The target is a glutaredoxin domain-containing protein.

Target sequence: MNVKVYSKVNCFPCKLTKRWLSEHNVNYDYEEFDPKEEADYAVVRERLMEYGFMSFPVVTITDDENNVINKWSGFAPNKLKSLIK

Starting nanobody, numbered sequentially along the chain: QVQLQESGGGLVQAGGSLRLSCAASGTSISLYIFGWYRQAPGKERELVAGIYSASITYYADSVKSRFTISRDNAKNTVYLQMNSLKPEDTAVYYCAADYLGRNFDTYWGQGTQVTVSS

Modelled complex:
């Protein structure tokens, strides 16, 4: 099971999510987008909006075959708790 | 939409204290999450403190235990209490707000200068 966090530079809820995962010993990948890199940032923002997300961070949970098991946006402790059963 | 006005900056000696204010207008601050950021000359802007809800806050390691972020919904204002100031805290401080955590496009104030002399 693979946890990935999509974030942006200087994102407060992203830092809360990263801290939560680290404090609960959950392994995760972290990718950070810089709004100053306008072309790359615009592509990511549009892609997330197409999936119905309005905020960073976006968290995705995939199995070993890269199937998406779950995804959400924002700092969501109730959803993060599902990762530590 | 929301308009943010920072105040409370100035010149202070090392070890001193300042309280920054971020007055919001145009809507109630209760629907927003807030951050205080700073930018020193020649450096990138950095998140200093954030307030997600009444009980959930964040502080950069460089300011932890010295700075306190708070909000006053009755005055529609967010504060940054800065204690034990150091010369390296010298920067322009910015208040920033995200409606309902929607942070693709953040609202920024114009900034207030804080200068800490040795």
């Amino acid at each position: 099971m693979n946890v990935k966090v999509y974030s942006k530079v200087n994102c407060f809820p992203c830092k809360l999510t990263k801290r939560w995962l680290s404090e609960h010993n959950v392994n995760y990948d972290y990718e950070e987008f810089d709004p100053k890199e306008e072309a790359d940032y615009a592509v990511v923002r549009e892609r997330l909006m197409e999936y119905g997300f309005m905020s960073f961070p976006v968290v995705t949970i995939t199995d070993d075959e890269n199937n998406v098991i779950n995804k959400w946006s924002g700092f969501a402790p109730n959803k993060l708790k599902s990762l530590i059963k | 939409q929301v308009q943010l006005q920072e105040s409370g900056g100035g010149l202070v000696q090392a070890g001193g204290s300042l309280r920054l204010s971020c007055a919001a207008s145009g809507t109630s601050i209760s629907l927003y999450i807030f951050g205080w950021y700073r930018q020193a000359p020649g450096k990138e802007r950095e998140l200093v403190a954030g307030i997600y809800s009444a009980s959930i806050t964040y502080y950069a390691d460089s300011v932890k235990s010295r700075f306190t972020i708070s909000r006053d919904n009755a005055k529609n204002t967010v504060y940054l209490q800065m204690n034990s100031l150091k010369p390296e805290d010298t920067a322009v401080y910015y208040c920033a707000a995200d409606y309902l955590g929607r942070n693709f496009d953040t609202y920024w104030g114009q900034g207030t200068q804080v200068t800490v002399s040795s």

All structures here were predicted, and each verdict on binding comes from computed assessment of those structures, not from measurement.

## Mutant 1

The first mutation was I to V at position 56, in CDR2, where the isoleucine lay against target L16 and F75. The mutant ranked about level with the starting design, which remained the baseline. Valine kept the contact with F75 but no longer reached L16, suggesting that this hydrophobic patch tolerated a slightly shorter side chain.

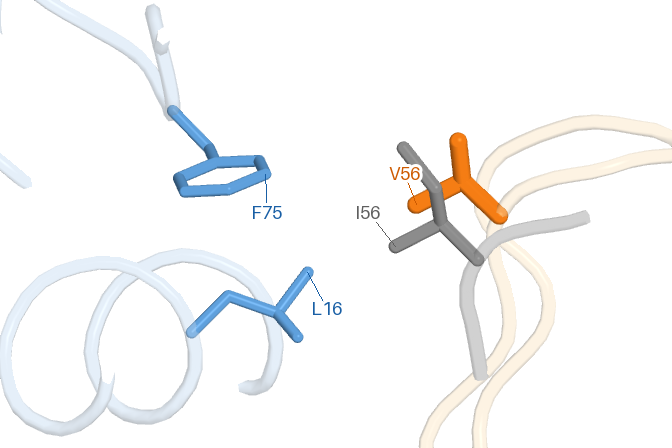
I to V at binder position 56 beside target L16 and F75, with the old side chain gray, the new one orange and target residues blue. These views use one predicted model apiece and draw its polar contacts as dashes; the text counts only contacts that most of the models share.

## Mutant 2

In CDR3, T to K at position 106 replaced a threonine that only grazed target K8. This ranked worse and was discarded. No reliable binding pose was predicted, possibly because the added positive charge was repelled by K8.

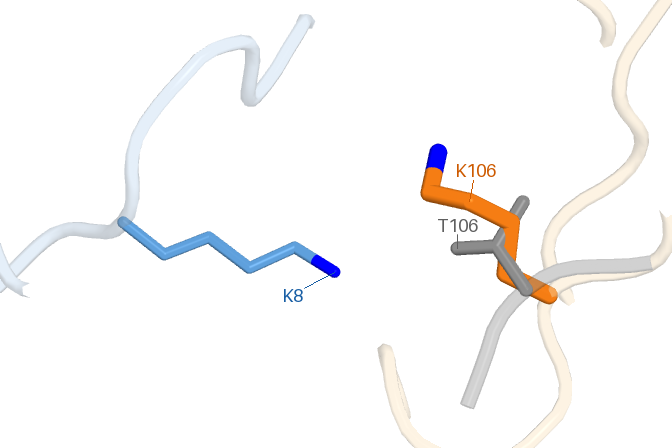
T to K at position 106, overlaid on the baseline pose near target K8.

## Mutant 3

F to I at position 104 altered a CDR3 residue nestled among target R45, L48, M49, F53, M54, S55 and F56, with its backbone hydrogen-bonded to target Y41. The mutant ranked below the baseline, and its placement on the target was uncertain. Isoleucine is hydrophobic too, but its smaller, branched side chain probably could not fill the pocket as the flat ring did.

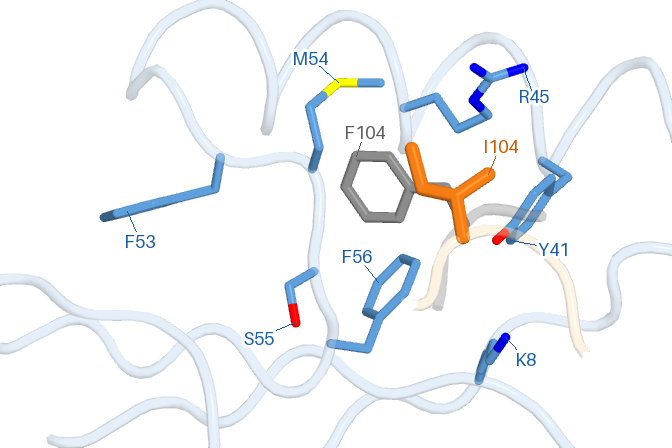
F to I at position 104 among target K8, Y41, R45 and F53 to F56.

## Mutant 4

The CDR3 arginine resting on target M54 was changed next, by R to N at position 102. The result ranked better and became the baseline. Asparagine still lay against M54, and the backbone of binder Y59 gained a hydrogen bond to target R19, although other contacts disappeared, including the salt bridge from binder D105 to target R45. Removing a positive charge may have suited a site rich in lysine and arginine.

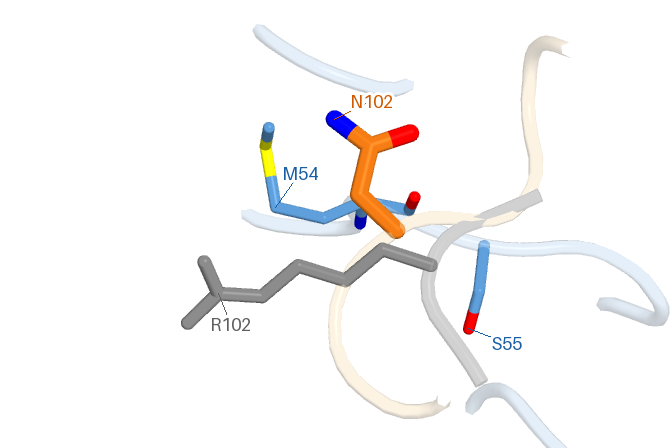
R to N at position 102, with target M54 and S55.

## Mutant 5

This mutant combined Y to D at position 58 (CDR2) with D to E at position 98 (CDR3). The tyrosine had leaned on target F12, L16 and R19, while the aspartate had only brushed target K8, F12 and P13. Together they ranked better, and both were carried forward. Binder D58 kept the tyrosine's neighbors and added salt bridges to target K15 and R19, while the longer E98 paired with target K8. Charge complementarity was the likely benefit, though neither mutation could be credited alone.

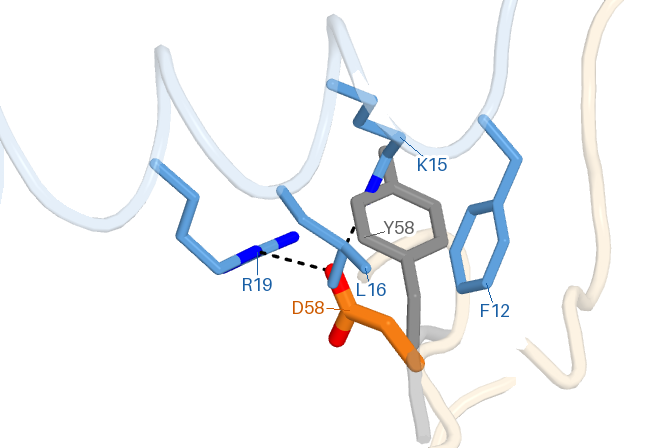
Y to D at position 58, with target F12, K15, L16 and R19.

## Mutant 6

G to P at position 101 replaced a CDR3 glycine at the fringe of the interface, near target M54. The ranking improved, making this the new baseline. Proline only skimmed target M54 and S55, but binder E98 gained a hydrogen bond to the backbone of target F12. The ring restricts backbone motion and may have held the loop in a suitable shape.

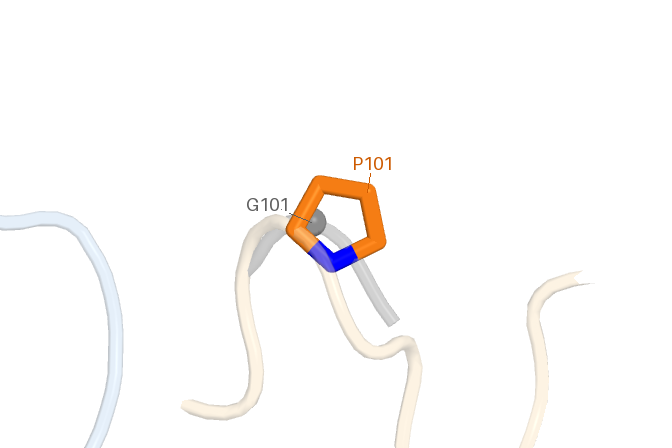
G to P at binder position 101, with no target residue close enough to draw.

## Mutant 7

N to M at position 102 was paired with F to Q at position 104. The asparagine had touched target M54, and the phenylalanine had occupied the pocket formed by target R45, L48, M49, M54 and F56. The pair ranked far worse and was dropped. No dependable pose emerged. A polar glutamine in a largely nonpolar pocket was a plausible cause, but the methionine's share was unknown.

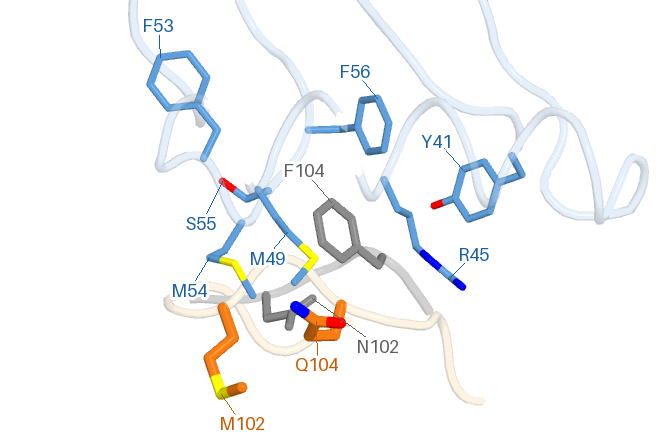
F to Q at position 104 and N to M at position 102, overlaid on the baseline pose near target Y41, R45, M49 and F53 to F56.

## Mutant 8

P to A at position 101 exchanged the proline that lightly touched target M54 and S55. Alanine ranked worse, so proline stayed. The new residue still grazed M54, but binder E98 lost its hydrogen bond to the target F12 backbone and binder N103 no longer lay against target K8. Like glycine, alanine presumably left the loop too flexible.

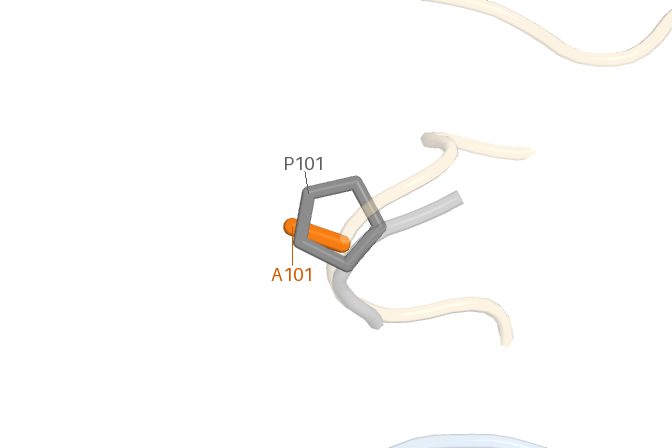
P to A at binder position 101, with no target residue within drawing range.

## Mutant 9

In CDR1, I to A at position 33 shortened a side chain that pressed on target P13. The mutant ranked better and took over as the baseline. Alanine made only a faint contact, with target F12, while binder E98 gained contact with target C11 and the backbone of binder T57 hydrogen-bonded to target R19. Less bulk may have let the surrounding residues settle more closely.

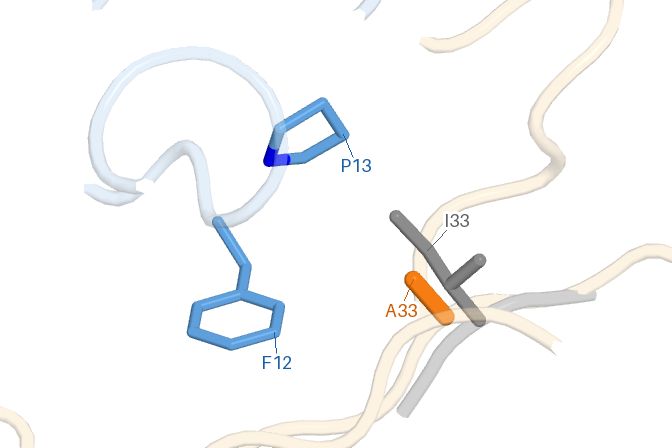
I to A at position 33, with target F12 and P13.

## Mutant 10

G to T at position 50 added a side chain in CDR2 where glycine had scarcely met target F12. A worse ranking followed, and glycine was retained. Threonine lay against F12, as now did binder A33 and Y37, and Y37 gained a hydrogen bond to target N10. However, binder D58 lost contact with F12, and T57 lost its bond to target R19. The threonine may have taken up room that the target's ring needed.

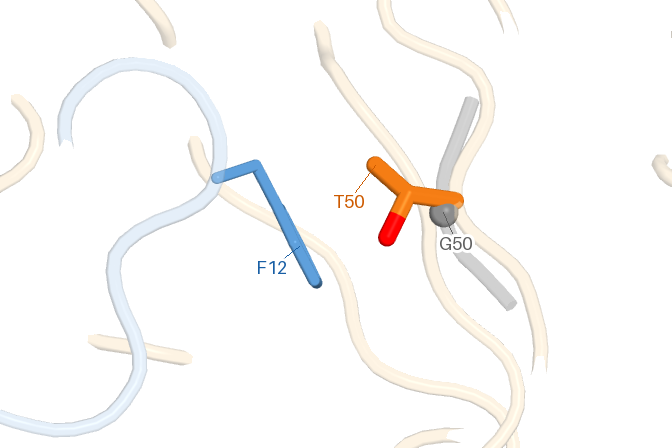
G to T at position 50, next to target F12.

## Mutant 11

D to S at position 58 accompanied F to L at position 104. The aspartate had formed salt bridges with target K15 and R19, and the phenylalanine had filled the pocket around target M49. This combination ranked far worse and was set aside. Serine touched target F12 and hydrogen-bonded to R19 but could form no salt bridge. Leucine kept contact with target Y41, R45 and F56 but missed L48, M49 and M54. Either loss, or both, could have been responsible.

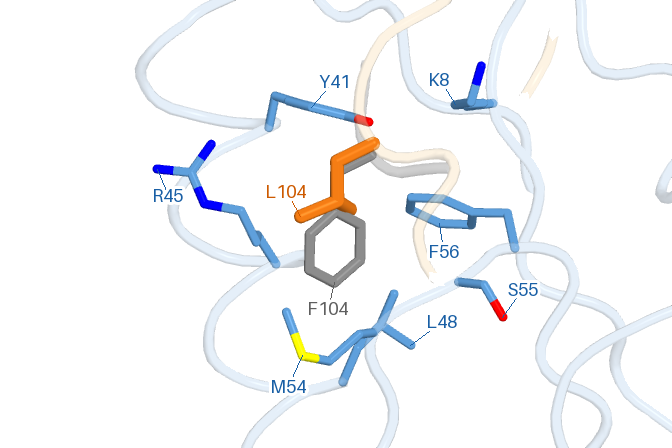
F to L at position 104 among target K8, Y41, R45, L48, M54, S55 and F56.

## Mutant 12

P to A at position 101 was repeated on the baseline carrying A33, where proline still skimmed target M54 and S55. Again it ranked worse and was not kept. Alanine brushed only M54, and the bond from binder T57 to target R19 was absent. The repeat supported a role for proline in shaping the loop.

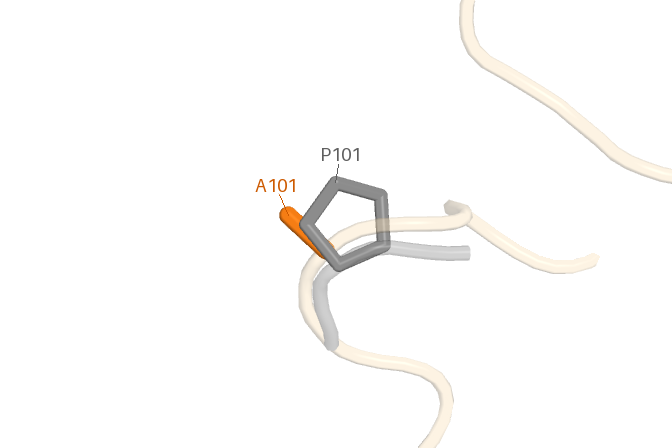
P to A at binder position 101, with no target residue near enough to show.

## Mutant 13

L to Q at position 100 replaced a CDR3 leucine in marginal contact with target P13 and S55. The baseline held, as glutamine ranked worse. It grazed only S55, and binder T57 lost its bond to target R19. These small changes did not clearly explain the result.

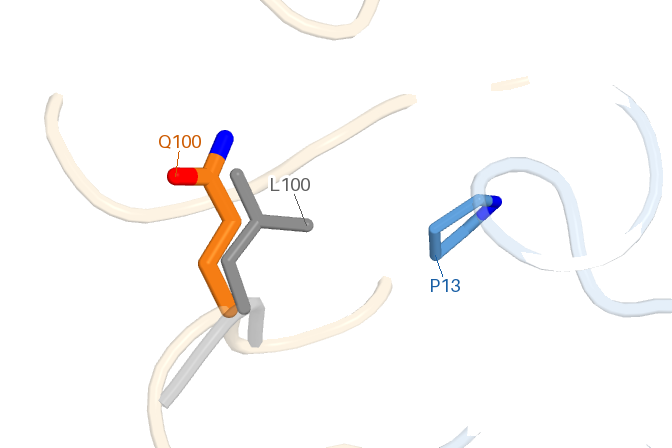
L to Q at position 100, near target P13.

## Mutant 14

A to E at position 33 put an acidic residue where alanine had just reached target F12. It ranked worse, leaving alanine in place. Glutamate pressed on target P13, as isoleucine had. Contacts shifted around it, with binder L100 gaining a backbone hydrogen bond to target S55 and binder I56 losing target L16. Both larger residues thus ranked below alanine, suggesting limited space, and the glutamate found no charged partner.

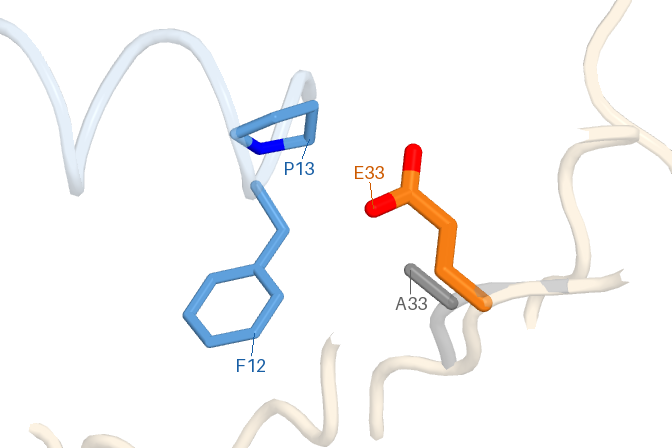
A to E at position 33, with target F12 and P13.

## Mutant 15

T to S at position 57 changed the CDR2 residue whose backbone hydrogen-bonded to target R19. The ranking was essentially unchanged, and threonine was kept. Serine only brushed target F12 and R19, without the hydrogen bond. That bond therefore seemed dispensable, and its loss was a weak explanation for other mutants' results.

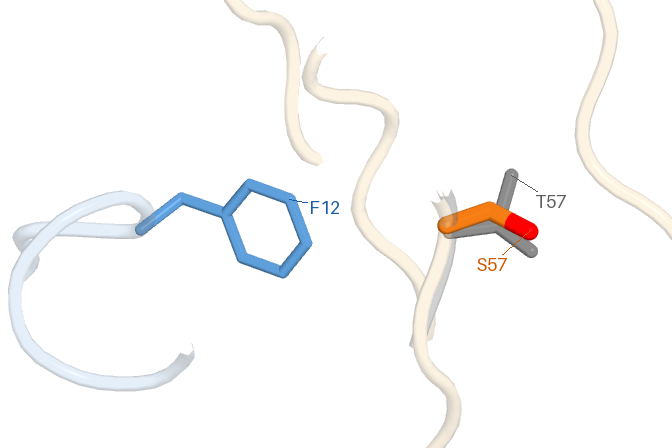
T to S at position 57, near target F12.

## Mutant 16

E to A at position 98 removed the glutamate that paired with target K8, lay against C11 and hydrogen-bonded to the F12 backbone. The mutant ranked worse and was not adopted. Alanine made no persistent contact with the target. New hydrogen bonds from binder L100 and N103 to the target's M54–S55 segment apparently did not make up for the carboxylate.

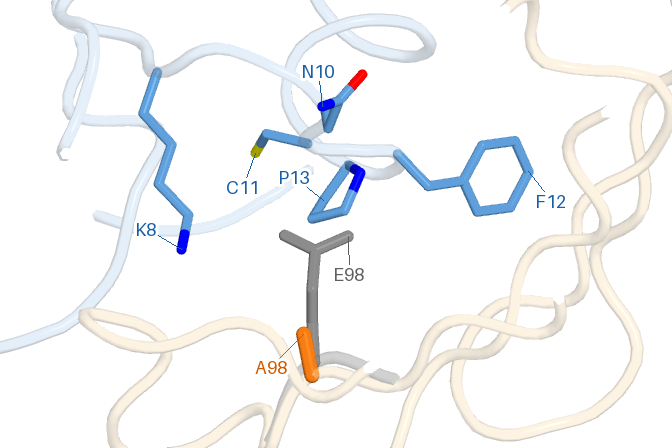
E to A at position 98, with target K8, N10, C11, F12 and P13.

## Mutant 17

N to G at position 103 altered a CDR3 residue that sat against target K8, S55 and F56, hydrogen-bonding through its backbone to K8 and through its side chain to the F56 backbone. Glycine ranked far worse and was discarded. It kept the bond to K8 and gained a backbone bond to target M54, but the side-chain contacts vanished. Binder E98 also lost its salt bridge to K8 and its bond to target F12, suggesting that the asparagine had anchored this part of the loop.

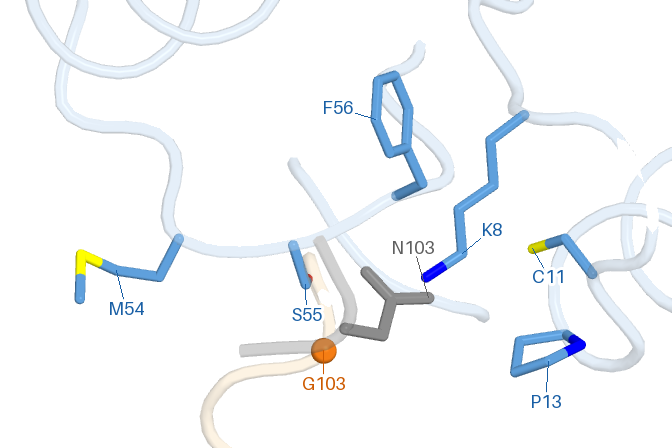
N to G at position 103, with target K8, C11, P13, M54, S55 and F56.

## Final design

Mutant 9 was the best overall, carrying A33, D58, E98, P101 and N102. It ranked far better than the starting design, and its interface was predicted with confidence.

Final sequence: QVQLQESGGGLVQAGGSLRLSCAASGTSISLYAFGWYRQAPGKERELVAGIYSASITDYADSVKSRFTISRDNAKNTVYLQMNSLKPEDTAVYYCAAEYLPNNFDTYWGQGTQVTVSS

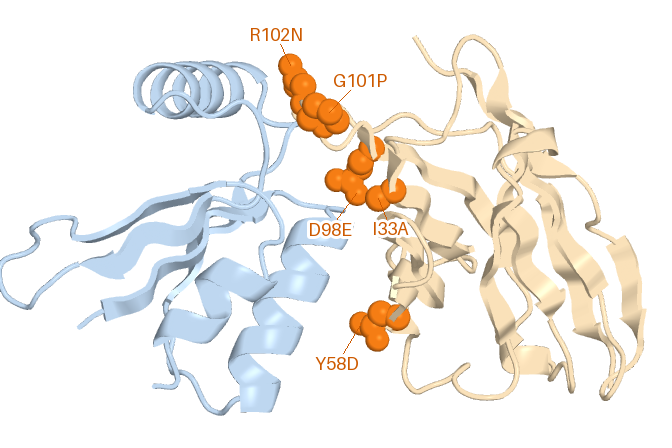
The final complex, with the target pale blue, the binder pale orange and side chains that differ from the start as orange spheres.

The predictions favored a CDR3 anchored by binder F104, whose ring filled the pocket lined by target R45, L48, M49, M54 and F56, and by N103, whose amide bonded to the F56 backbone. They favored acidic side chains facing basic ones: binder E98 at target K8 and, on evidence from paired mutations only, D58 at target K15 and R19. Proline suited binder position 101, neutral asparagine suited 102, and small residues suited 33 and 50, beside target F12. Binder L47, Y52 and I56 covered the surface formed by target F12, L16 and F75, although only position 56 was varied, and it accepted valine.

The predictions argued against smaller or polar residues at binder position 104, removal of the side chains at 98 or 103, glutamine at 100, positive charge at 102 or 106, and added bulk near target F12 and P13.